An arginine on a strand of this Clostridium DUF3139 domain-containing protein stands out in the site bound here in the model, with aromatic rings and glutamates for neighbours. The binder is an antibody Fv. All structures and binding effects described here come from prediction, not measurement.

Target: MKIFQKKYIFITIFILLAFNNIFLRYRIFSIGDQKEREQILSSTIWKLHKEGYDAKEIKNITVQYNALKGGLLPYEVLVVFSTNPSRAYLYSWVDVHKKGKEVERIGECASNF

Starting Fv: VH: QVQLQQSGPELVKPGASVKMSCKASGYTFTRYNIGWVKQRTGQGLEWIGEIDPGNGNTYYNEKFKDKATLTADKSSNTAYMQLSSLTSEDSAVYFCAREGDLPLGGFAYWGQGTTVTVSS VL: DIELTQSPASLSASVGETVTITCRASGNINKHLAWYQQKQGKSPQLLVYKASTLADGVPSRFSGSGSGTQYSLKINSLQPEDFGSYYCQHPNGDNTITFGGGTKLEIK

Here is the predicted structure of the unmutated complex.
Amino acid sequence: MKIFQKKYIFITIFILLAFNNIFLRYRIFSIGDQKEREQILSSTIWKLHKEGYDAKEIKNITVQYNALKGGLLPYEVLVVFSTNPSRAYLYSWVDVHKKGKEVERIGECASNF
Amino acid sequence: QVQLQQSGPELVKPGASVKMSCKASGYTFTRYNIGWVKQRTGQGLEWIGEIDPGNGNTYYNEKFKDKATLTADKSSNTAYMQLSSLTSEDSAVYFCAREGDLPLGGFAYWGQGTTVTVSS
Amino acid sequence: DIELTQSPASLSASVGETVTITCRASGNINKHLAWYQQKQGKSPQLLVYKASTLADGVPSRFSGSGSGTQYSLKINSLQPEDFGSYYCQHPNGDNTITFGGGTKLEIK
């Protein structure tokens, strides 16, 4: 009885750990790493501030992640200004090694915000 | 180095159409909109419209939406503007322009202009 | 959409003078204003964006200022190459662009 309960407990723990591992991998593939998202968001907000934009001018700011771009530059930040709400401006790291933690505008796209 | 090279001058008859080009180089063509600006001799600047070369979406000044048609060819990094049903009011220099790197920062890069002359 | 009214429409000045050109918006544009210089027969060139930030390579004798609905471009110590036309510009929220009517700066 107790030996069979130990086997069931071990199997249950293993299954829960495997499911949690799969869930974490799926989450990272879908949205990327949270610390990476926070880092590029912070750098983008700081760059906008240095360029003379303030919080009231920004309608929305969102981090996008595309796992298919690989490790080169998979994170982009979309910035939507209140003055021009149908456009989003795209920012990404200047350098893949993030020297100086600098981002740059790399283009624009349509916005639905 | 960002450059916009426009097609040469056009001499056309009233009622005809003309299509001019704006070839972009030195940047990723699909990442920035191309705007078009009209200037009649001795007159100011009028914004005609712009195109997103990445998806083909266009935005027009209401004044020009029945006059101008904007297109882009991603494979040649070239934007086009066609003007239809030409009249003497369409005689002008037409510029293409790209926004600078900073949002809401105006047009930092301009083509040299294409002169259209409509004469009978 | 925002309308931009430039004044004066034309201005005569001598080399070495300081001049100011104004651009008035029909509503608050929150410093989203650009200034252009256009020399006779040439393409416009961006001088100022965001009301007061000089574009790369623009001499420091140019300065932009303003807020709300009132904006100005100041040219200190005019040089021969500064004569031409000047335009202000604002990007509207419906993805359209408004230009001011222009100011022609001529040699006195």
């Amino acid at each position: 009885m107790k030996i069979f309960q130990k086997k069931y407990i071990f199997i249950t723990i293993f299954i829960l750990l495997a499911f949690n591992n799969i869930f974490l991998r799926y989450r990272i593939f879908s949205i990327g790493d949270q610390k990476e998202r926070e880092q590029i968001l912070s750098s983008t907000i700081w760059k906008l501030h240095k360029e003379g934009y303030d919080a009231k001018e920004i309608k929305n700011i969102t981090v996008q992640y595309n796992a298919l771009k690989g490790g080169l530059l998979p994170y982009e930040v979309l910035v939507v200004f209140s003055t021009n709400p149908s456009r989003a401006y795209l920012y990404s790291w200047v350098d893949v090694h993030k020297k100086g933690k600098e981002v740059e505008r790399i283009g624009e796209c349509a916005s639905n915000f | 180095q960002v450059q916009l090279q426009q097609s040469g001058p056009e001499l056309v008859k009233p009622g005809a159409s003309v299509k001019m080009s704006c070839k972009a180089s030195g940047y990723t063509f699909t990442r920035y909109n191309i705007g078009w600006v009209k200037q009649r001799t001795g007159q100011g600047l009028e914004w005609i419209g712009e195109i997103d070369p990445g998806n083909g979406n266009t935005y027009y000044n209401e004044k020009f939406k029945d006059k101008a048609t904007l297109t882009a060819d991603k494979s040649s990094n070239t934007a086009y503007m066609q003007l239809s049903s030409l009249t003497s009011e369409d005689s002008a220099v037409y510029f293409c322009a790209r926004e600078g790197d900073l949002p809401l920062g105006g047009f930092a890069y301009w083509g040299q202009g294409t002169t259209v002359t409509v004469s009978s | 959409d925002i309308e931009l009214t430039q004044s004066p429409a034309s201005l005569s000045a001598s080399v070495g003078e300081t001049v100011t050109i104004t651009c008035r918006a029909s509503g608050n544009i929150n410093k989203h204003l650009a200034w252009y210089q256009q020399k006779q027969g040439k393409s416009p060139q961006l001088l100022v964006y965001k009301a007061s930030t000089l574009a790369d390579g623009v001499p420091s004798r140019f300065s932009g200022s303003g807020s709300g609905t009132q904006y100005s471009l100041k040219i200190n110590s005019l040089q021969p190459e500064d004569f031409g036309s000047y335009y202000c510009q604002h990007p509207n929220g419906d993805n359209t662009i408004t230009f001011g009517g222009g100011t022609k700066l001529e040699i006195k």

Numbering is sequential along each chain. Binder residues are marked VH or VL, and unmarked ones, like that arginine, Arg105, belong to the target. Each round modifies the incumbent, the best design so far.

## Round 1: VL 32 and 50

The variant carrying VL p.His32Asp (CDR-L1) and VL p.Lys50Leu (CDR-L2) is predicted to bind far less strongly than the incumbent. VL His32 hydrogen-bonds to Glu57 and Thr83, while VL Lys50 lies against Tyr53 and pairs with Glu57. The variant cannot be placed reliably, but removing a positive charge and adding a negative one beside Glu57 plausibly explains the loss.

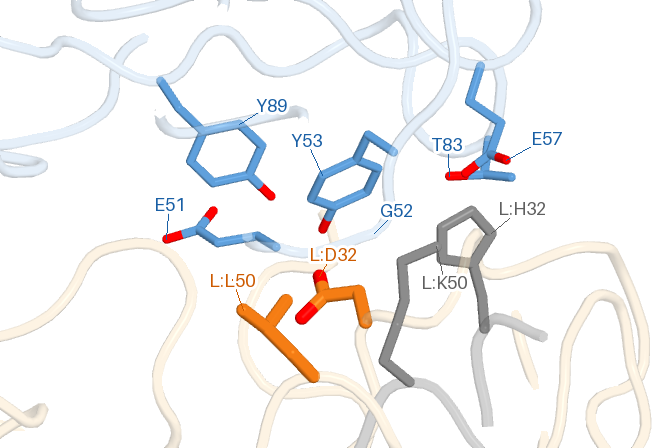
VL p.His32Asp and p.Lys50Leu, old side chains gray and new orange, with target Tyr53, Glu57 and Thr83 in blue. The close-ups each come from a single predicted structure, whose polar contacts are dashed; the discussion ignores those that don't recur across predictions.

## Round 2: VL 94

For VL p.Asp94Asn in CDR-L3, the computed verdict is roughly unchanged binding. Neither acid nor amide keeps a lasting contact with the target, and the incumbent stays.

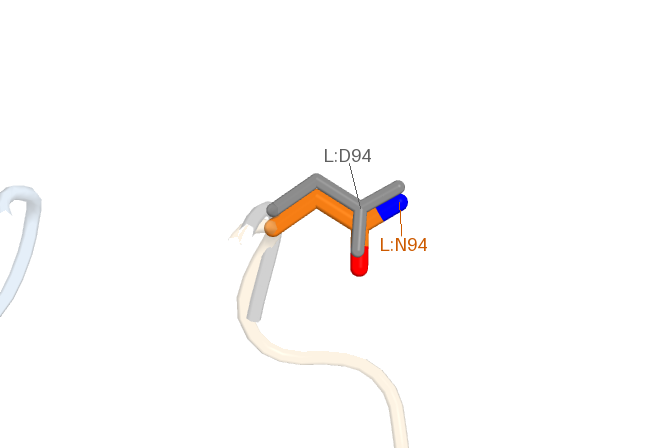
VL p.Asp94Asn, with no target residue near enough to draw.

## Round 3: VH 104 and VL 95

Combining VH p.Leu104Val (CDR-H3) with VL p.Asn95Ser (CDR-L3) is expected to impair binding severely. VH Leu104 rests on Phe81 and Asn84; VL Asn95 hydrogen-bonds to Ser86 and leans on Arg87. The shorter replacements may not reach, though no dependable structure confirms this.

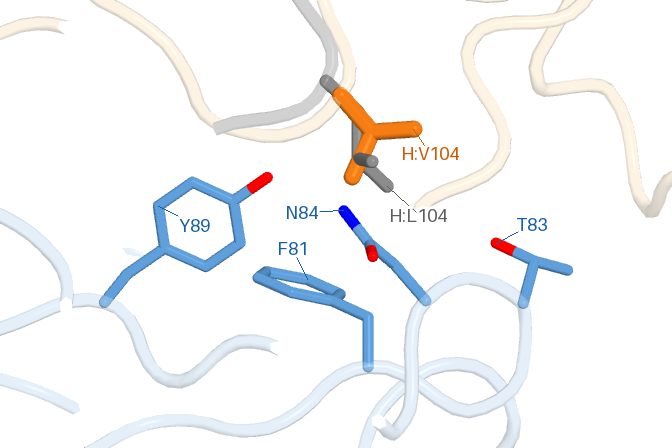
VH p.Leu104Val beside target Phe81, Asn84 and Tyr89.

## Round 4: VH 32 and VL 94

With VH p.Tyr32Arg (CDR-H1) and VL p.Asp94Asn on the binder, predicted binding goes up, and both swaps are kept. Like the tyrosine, VH Arg32 lies against Arg105, but it adds a hydrogen bond to that residue's backbone, apparently outweighing the repulsion between like charges. VL Asn94 only grazes Asn84 and was neutral alone, so the arginine probably deserves the credit.

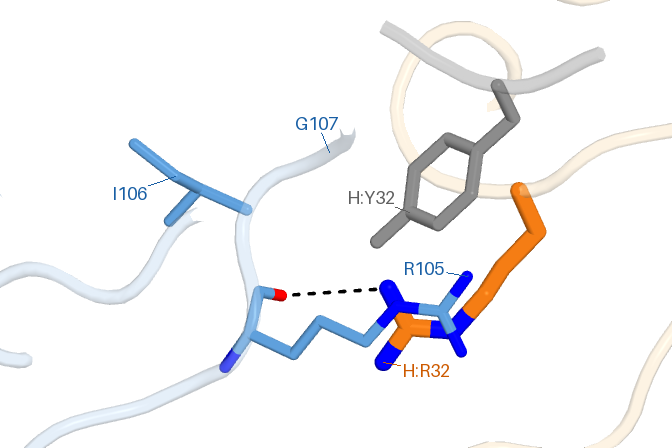
VH p.Tyr32Arg beside target Arg105, Ile106 and Gly107.

## Round 5: VL 93 and 94

Per the model, VL p.Gly93Gln with VL p.Asn94Lys probably leaves recognition about the same. In CDR-L3, the glycine's faint contacts with Thr83 through Ser86 disappear, while the lysine settles against Arg87. These changes may offset each other, and neither is kept.

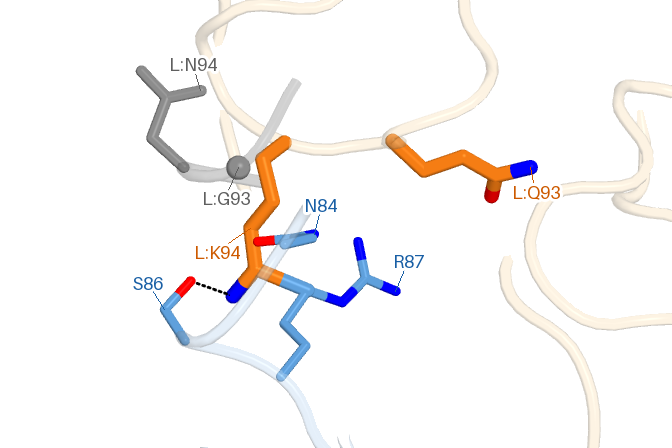
VL p.Gly93Gln and p.Asn94Lys near target Asn84, Ser86 and Arg87, the old binder overlaid on the new pose.

## Round 6: VH 50 and 104

The variant with VH p.Glu50Ile (CDR-H2) and VH p.Leu104Gly is modelled to bind much more weakly than the incumbent. No trustworthy complex emerges. Isoleucine cannot reproduce the glutamate's salt bridge to Arg87, and glycine has no side chain to cover Phe81, so either loss could be responsible.

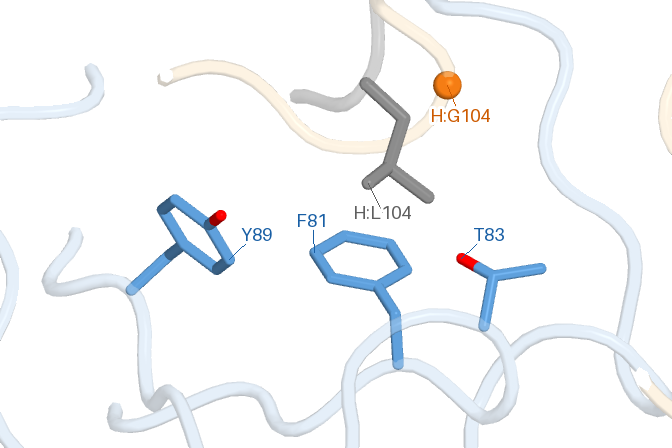
VH p.Leu104Gly beside target Phe81, Thr83 and Tyr89.

## Round 7: VH 52

For VH p.Asp52Asn in CDR-H2, the prediction is improved binding, and the swap joins the incumbent. The aspartate holds a negative charge near Glu108, whereas the similarly sized amide hydrogen-bonds to both its side chain and its backbone. VH Asn33 and VH Tyr59 also gain contacts with Glu108. Turning repulsion into hydrogen bonding is the likely benefit.

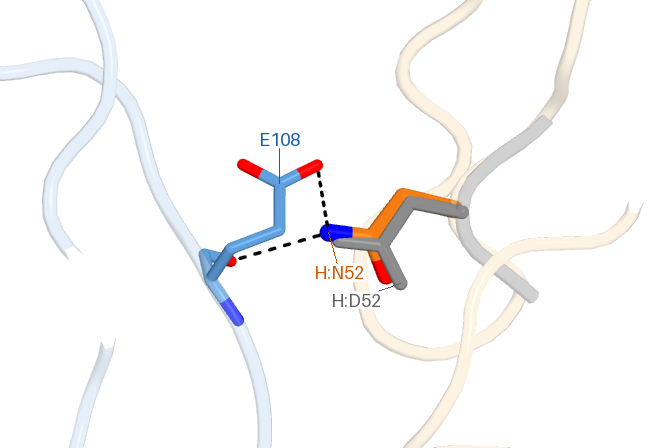
VH p.Asp52Asn beside target Glu108.

## Round 8: VH 32 and 33

Together, VH p.Arg32Gln and VH p.Asn33Tyr in CDR-H1 are expected to impair binding greatly. The glutamine hydrogen-bonds to Arg105 but lacks the arginine's backbone bond and packing. The tyrosine spreads over Arg87, Glu108 and Cys109, while VH Asn52 loses the Glu108 backbone and VH Arg31 its salt bridge to Glu104. Added bulk may unsettle this polar network.

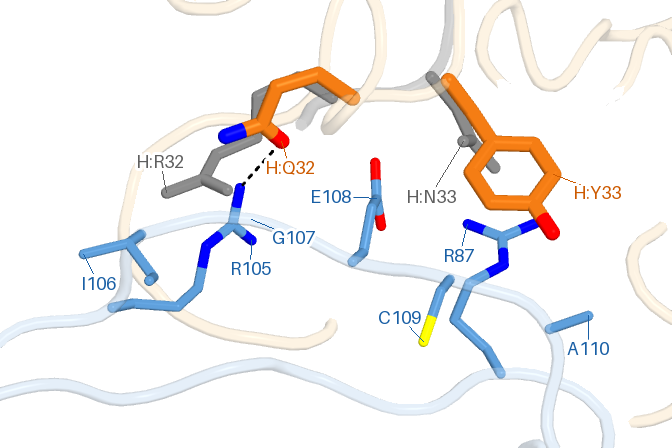
VH p.Arg32Gln and p.Asn33Tyr near target Arg87, Arg105 and Glu108, the old binder overlaid on the new pose.

## Round 9: VH 59 and 103

With VH p.Tyr59Phe (CDR-H2) and VH p.Pro103Lys (CDR-H3), computed binding falls steeply. Phenylalanine lacks the hydroxyl that bonds to Glu108. Lysine brings a positive charge where proline nestles among Tyr53, Phe81, Tyr89 and Arg105. Both could hurt, but the variant's arrangement is too uncertain to tell.

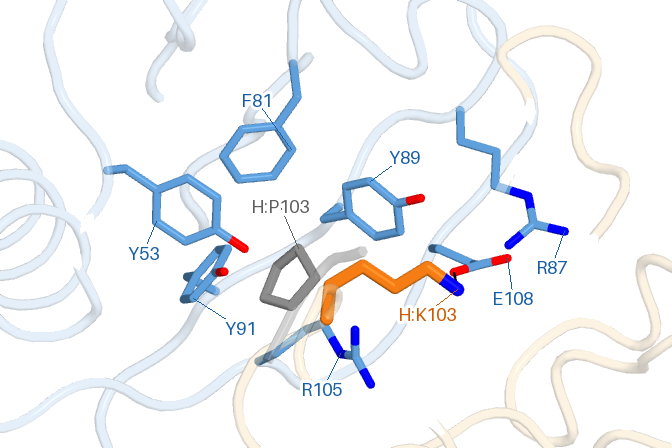
VH p.Pro103Lys among target Tyr53, Phe81, Tyr89 and Arg105.

## Round 10: VH 101 and VL 93

According to the model, VH p.Asp101Asn (CDR-H3) with VL p.Gly93Leu probably impairs recognition. Acid and amide alike merely brush Arg105, and the leucine retains only a light touch on Thr83. These marginal contacts do not explain the decline.

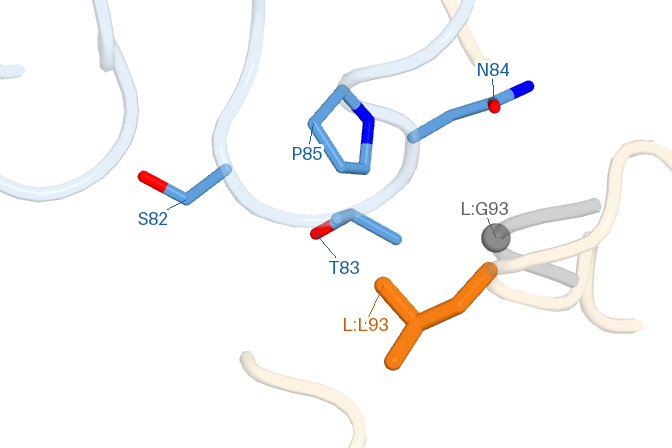
VL p.Gly93Leu beside target Thr83, Asn84 and Pro85.

## Round 11: VH 103

The VH p.Pro103Leu variant is predicted to bind far less strongly than the incumbent. Leucine keeps the backbone hydrogen bond to Tyr53 but no longer packs against that residue, and VH Leu104 leaves Phe81. Hydrophobicity alone seems insufficient; proline's rigid ring may shape the loop for this aromatic patch.

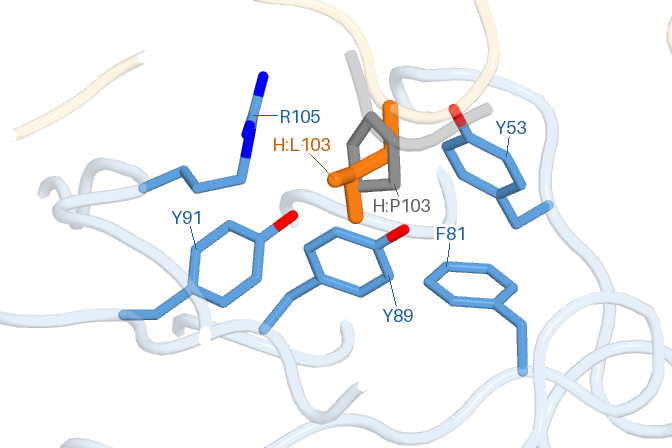
VH p.Pro103Leu among target Tyr53, Phe81, Tyr89 and Arg105.

## Round 12: VH 31 and 52

For VH p.Arg31Ile (CDR-H1) with VH p.Asn52Lys, the computed verdict is greatly weakened binding. Isoleucine still meets Ile106 but forfeits the salt bridge to Glu104. Lysine bonds to the backbone of Glu108 without pairing with its carboxylate, which also loses VH Tyr59. An opposite charge nearby does not guarantee a salt bridge.

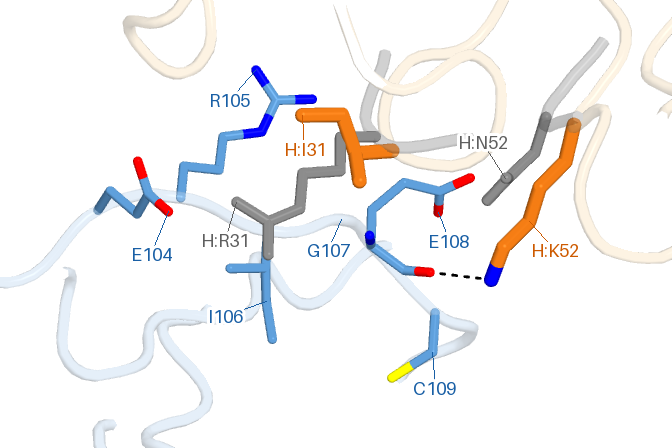
VH p.Arg31Ile and p.Asn52Lys along target Glu104 through Cys109.

## Round 13: VL 50 and 94

Pairing VL p.Lys50Val with VL p.Asn94Phe is expected to damage binding badly. Valine abandons the lysine's contacts with Gly52, Tyr53 and Glu57, while phenylalanine only skims Asn84 and Ser86. Hydrogen bonds from VH Asn52 and VH Tyr59 to the Glu108 side chain also vanish. The missing lysine is the likelier cause, though it is never changed alone.

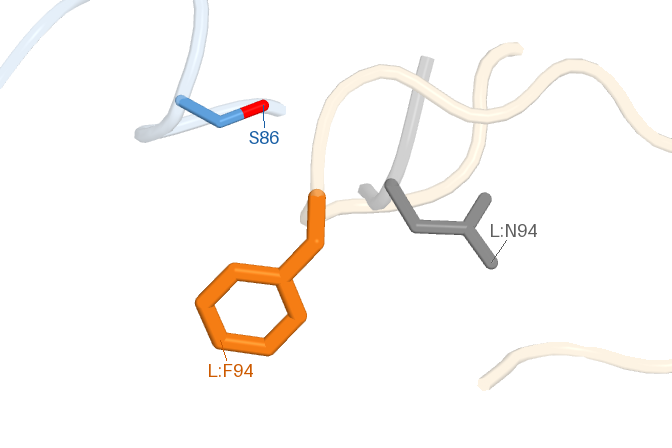
VL p.Asn94Phe beside target Ser86.

## Round 14: VH 32

With VH p.Arg32Lys on the binder, predicted binding goes down. Lysine preserves the charge and the packing against Arg105 but misses its backbone, and new CDR-H2 contacts do not compensate. This suggests that arginine's value lies in that hydrogen bond more than in its charge.

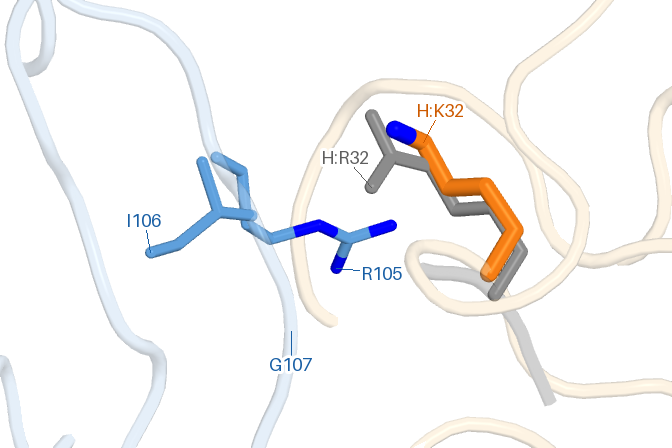
VH p.Arg32Lys beside target Arg105, Ile106 and Gly107.

## Round 15: VH 99 and VL 94

Per the model, VH p.Glu99Asp (CDR-H3) with VL p.Asn94Gln probably weakens recognition. The shorter acid still pairs with Arg105. The glutamine grazes Ser86 instead of Asn84, and VL Asn95 loses its hydrogen bond to Asn84. That loss or a poorer salt-bridge geometry could be the cost.

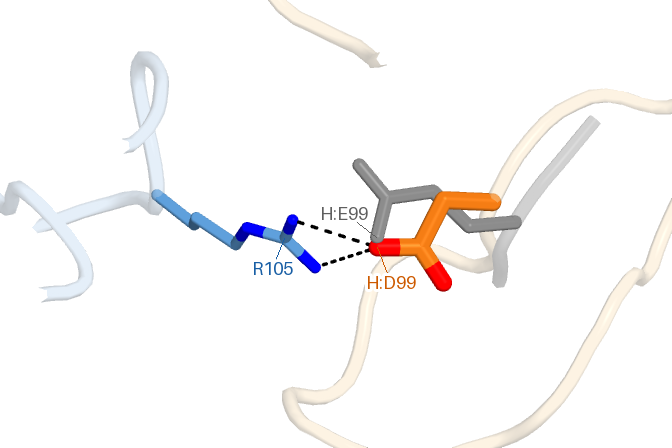
VH p.Glu99Asp beside target Arg105.

## Round 16: VH 32 and 104

The variant bearing VH p.Arg32Ser and VH p.Leu104His is computed to bind far more weakly than the incumbent. Its placement is unresolved. Serine is probably too short to reach the Arg105 backbone, and polar histidine may suit Phe81 less well than leucine does.

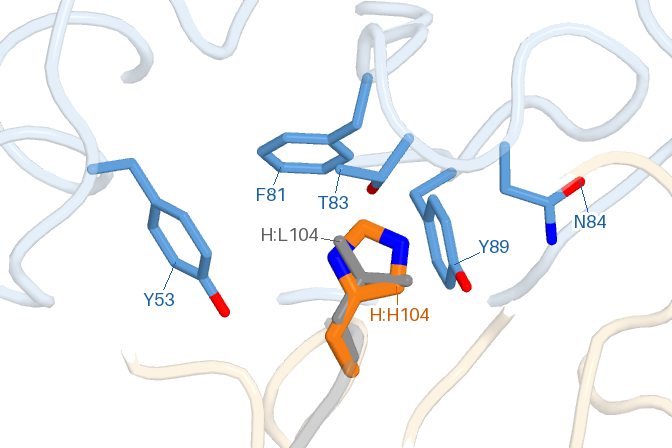
VH p.Leu104His among target Tyr53, Phe81 and Tyr89.

## Round 17: VH 59 and 104

For VH p.Tyr59Asp with VH p.Leu104Pro, the prediction is weakened binding. Proline touches Asn84 and Tyr89 as well as Phe81, but the aspartate makes no lasting contact. The Glu108 side chain loses its hydrogen bonds from the VH side chains at 33, 52 and 59, which may outweigh the broader packing.

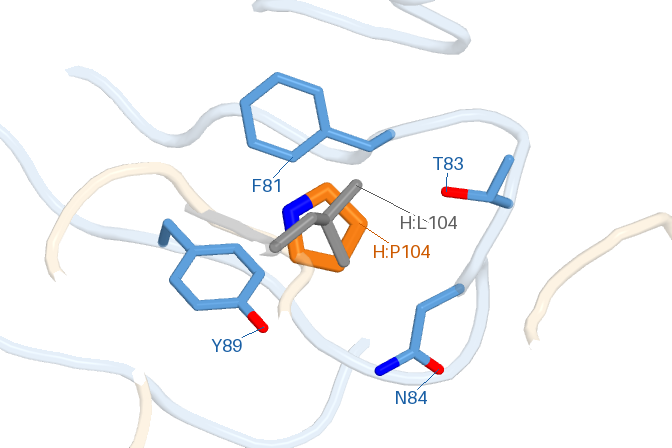
VH p.Leu104Pro beside target Phe81, Asn84 and Tyr89.

## The resulting design

The best design is that of round 7, carrying VH p.Tyr32Arg, VH p.Asp52Asn and VL p.Asp94Asn. It is predicted to bind far better than the starting Fv, with moderate confidence in the modelled interface.

Final Fv: VH: QVQLQQSGPELVKPGASVKMSCKASGYTFTRRNIGWVKQRTGQGLEWIGEINPGNGNTYYNEKFKDKATLTADKSSNTAYMQLSSLTSEDSAVYFCAREGDLPLGGFAYWGQGTTVTVSS VL: DIELTQSPASLSASVGETVTITCRASGNINKHLAWYQQKQGKSPQLLVYKASTLADGVPSRFSGSGSGTQYSLKINSLQPEDFGSYYCQHPNGNNTITFGGGTKLEIK

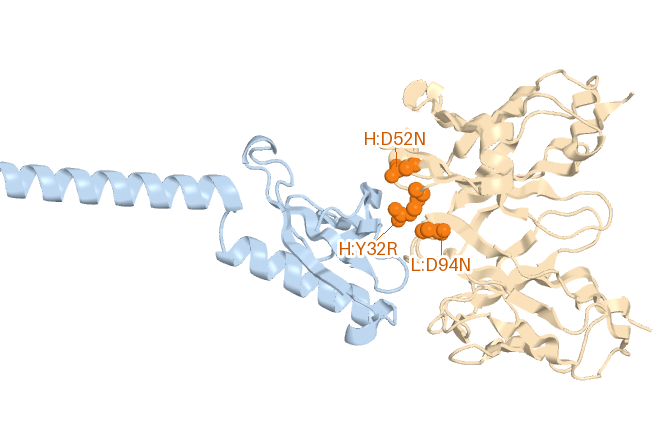
The final complex, target pale blue and binder pale orange, with side chains that differ from the start as orange spheres.

## What the target wants

Along the strand carrying Arg105 and Glu108, the predictions favor well-placed hydrogen-bond donors: arginine at VH 32 for the Arg105 backbone, and asparagine at VH 52, supported by VH Asn33 and VH Tyr59, for Glu108. Against the aromatic patch they favor proline at VH 103. Single swaps support the choices at VH 32, 52 and 103.

Less directly, paired swaps favor keeping VH Leu104 on Phe81, polar VL His32 and VL Asn95, and the charge pairs of VH Arg31 with Glu104, VH Glu50 with Arg87, VH Glu99 with Arg105 and VL Lys50 with Glu57. VL 94 appears more permissive. The predictions argue against new acids near Glu57 or Glu108, hydrophobic replacements for salt-bridging residues, and extra bulk in the polar network around Glu108.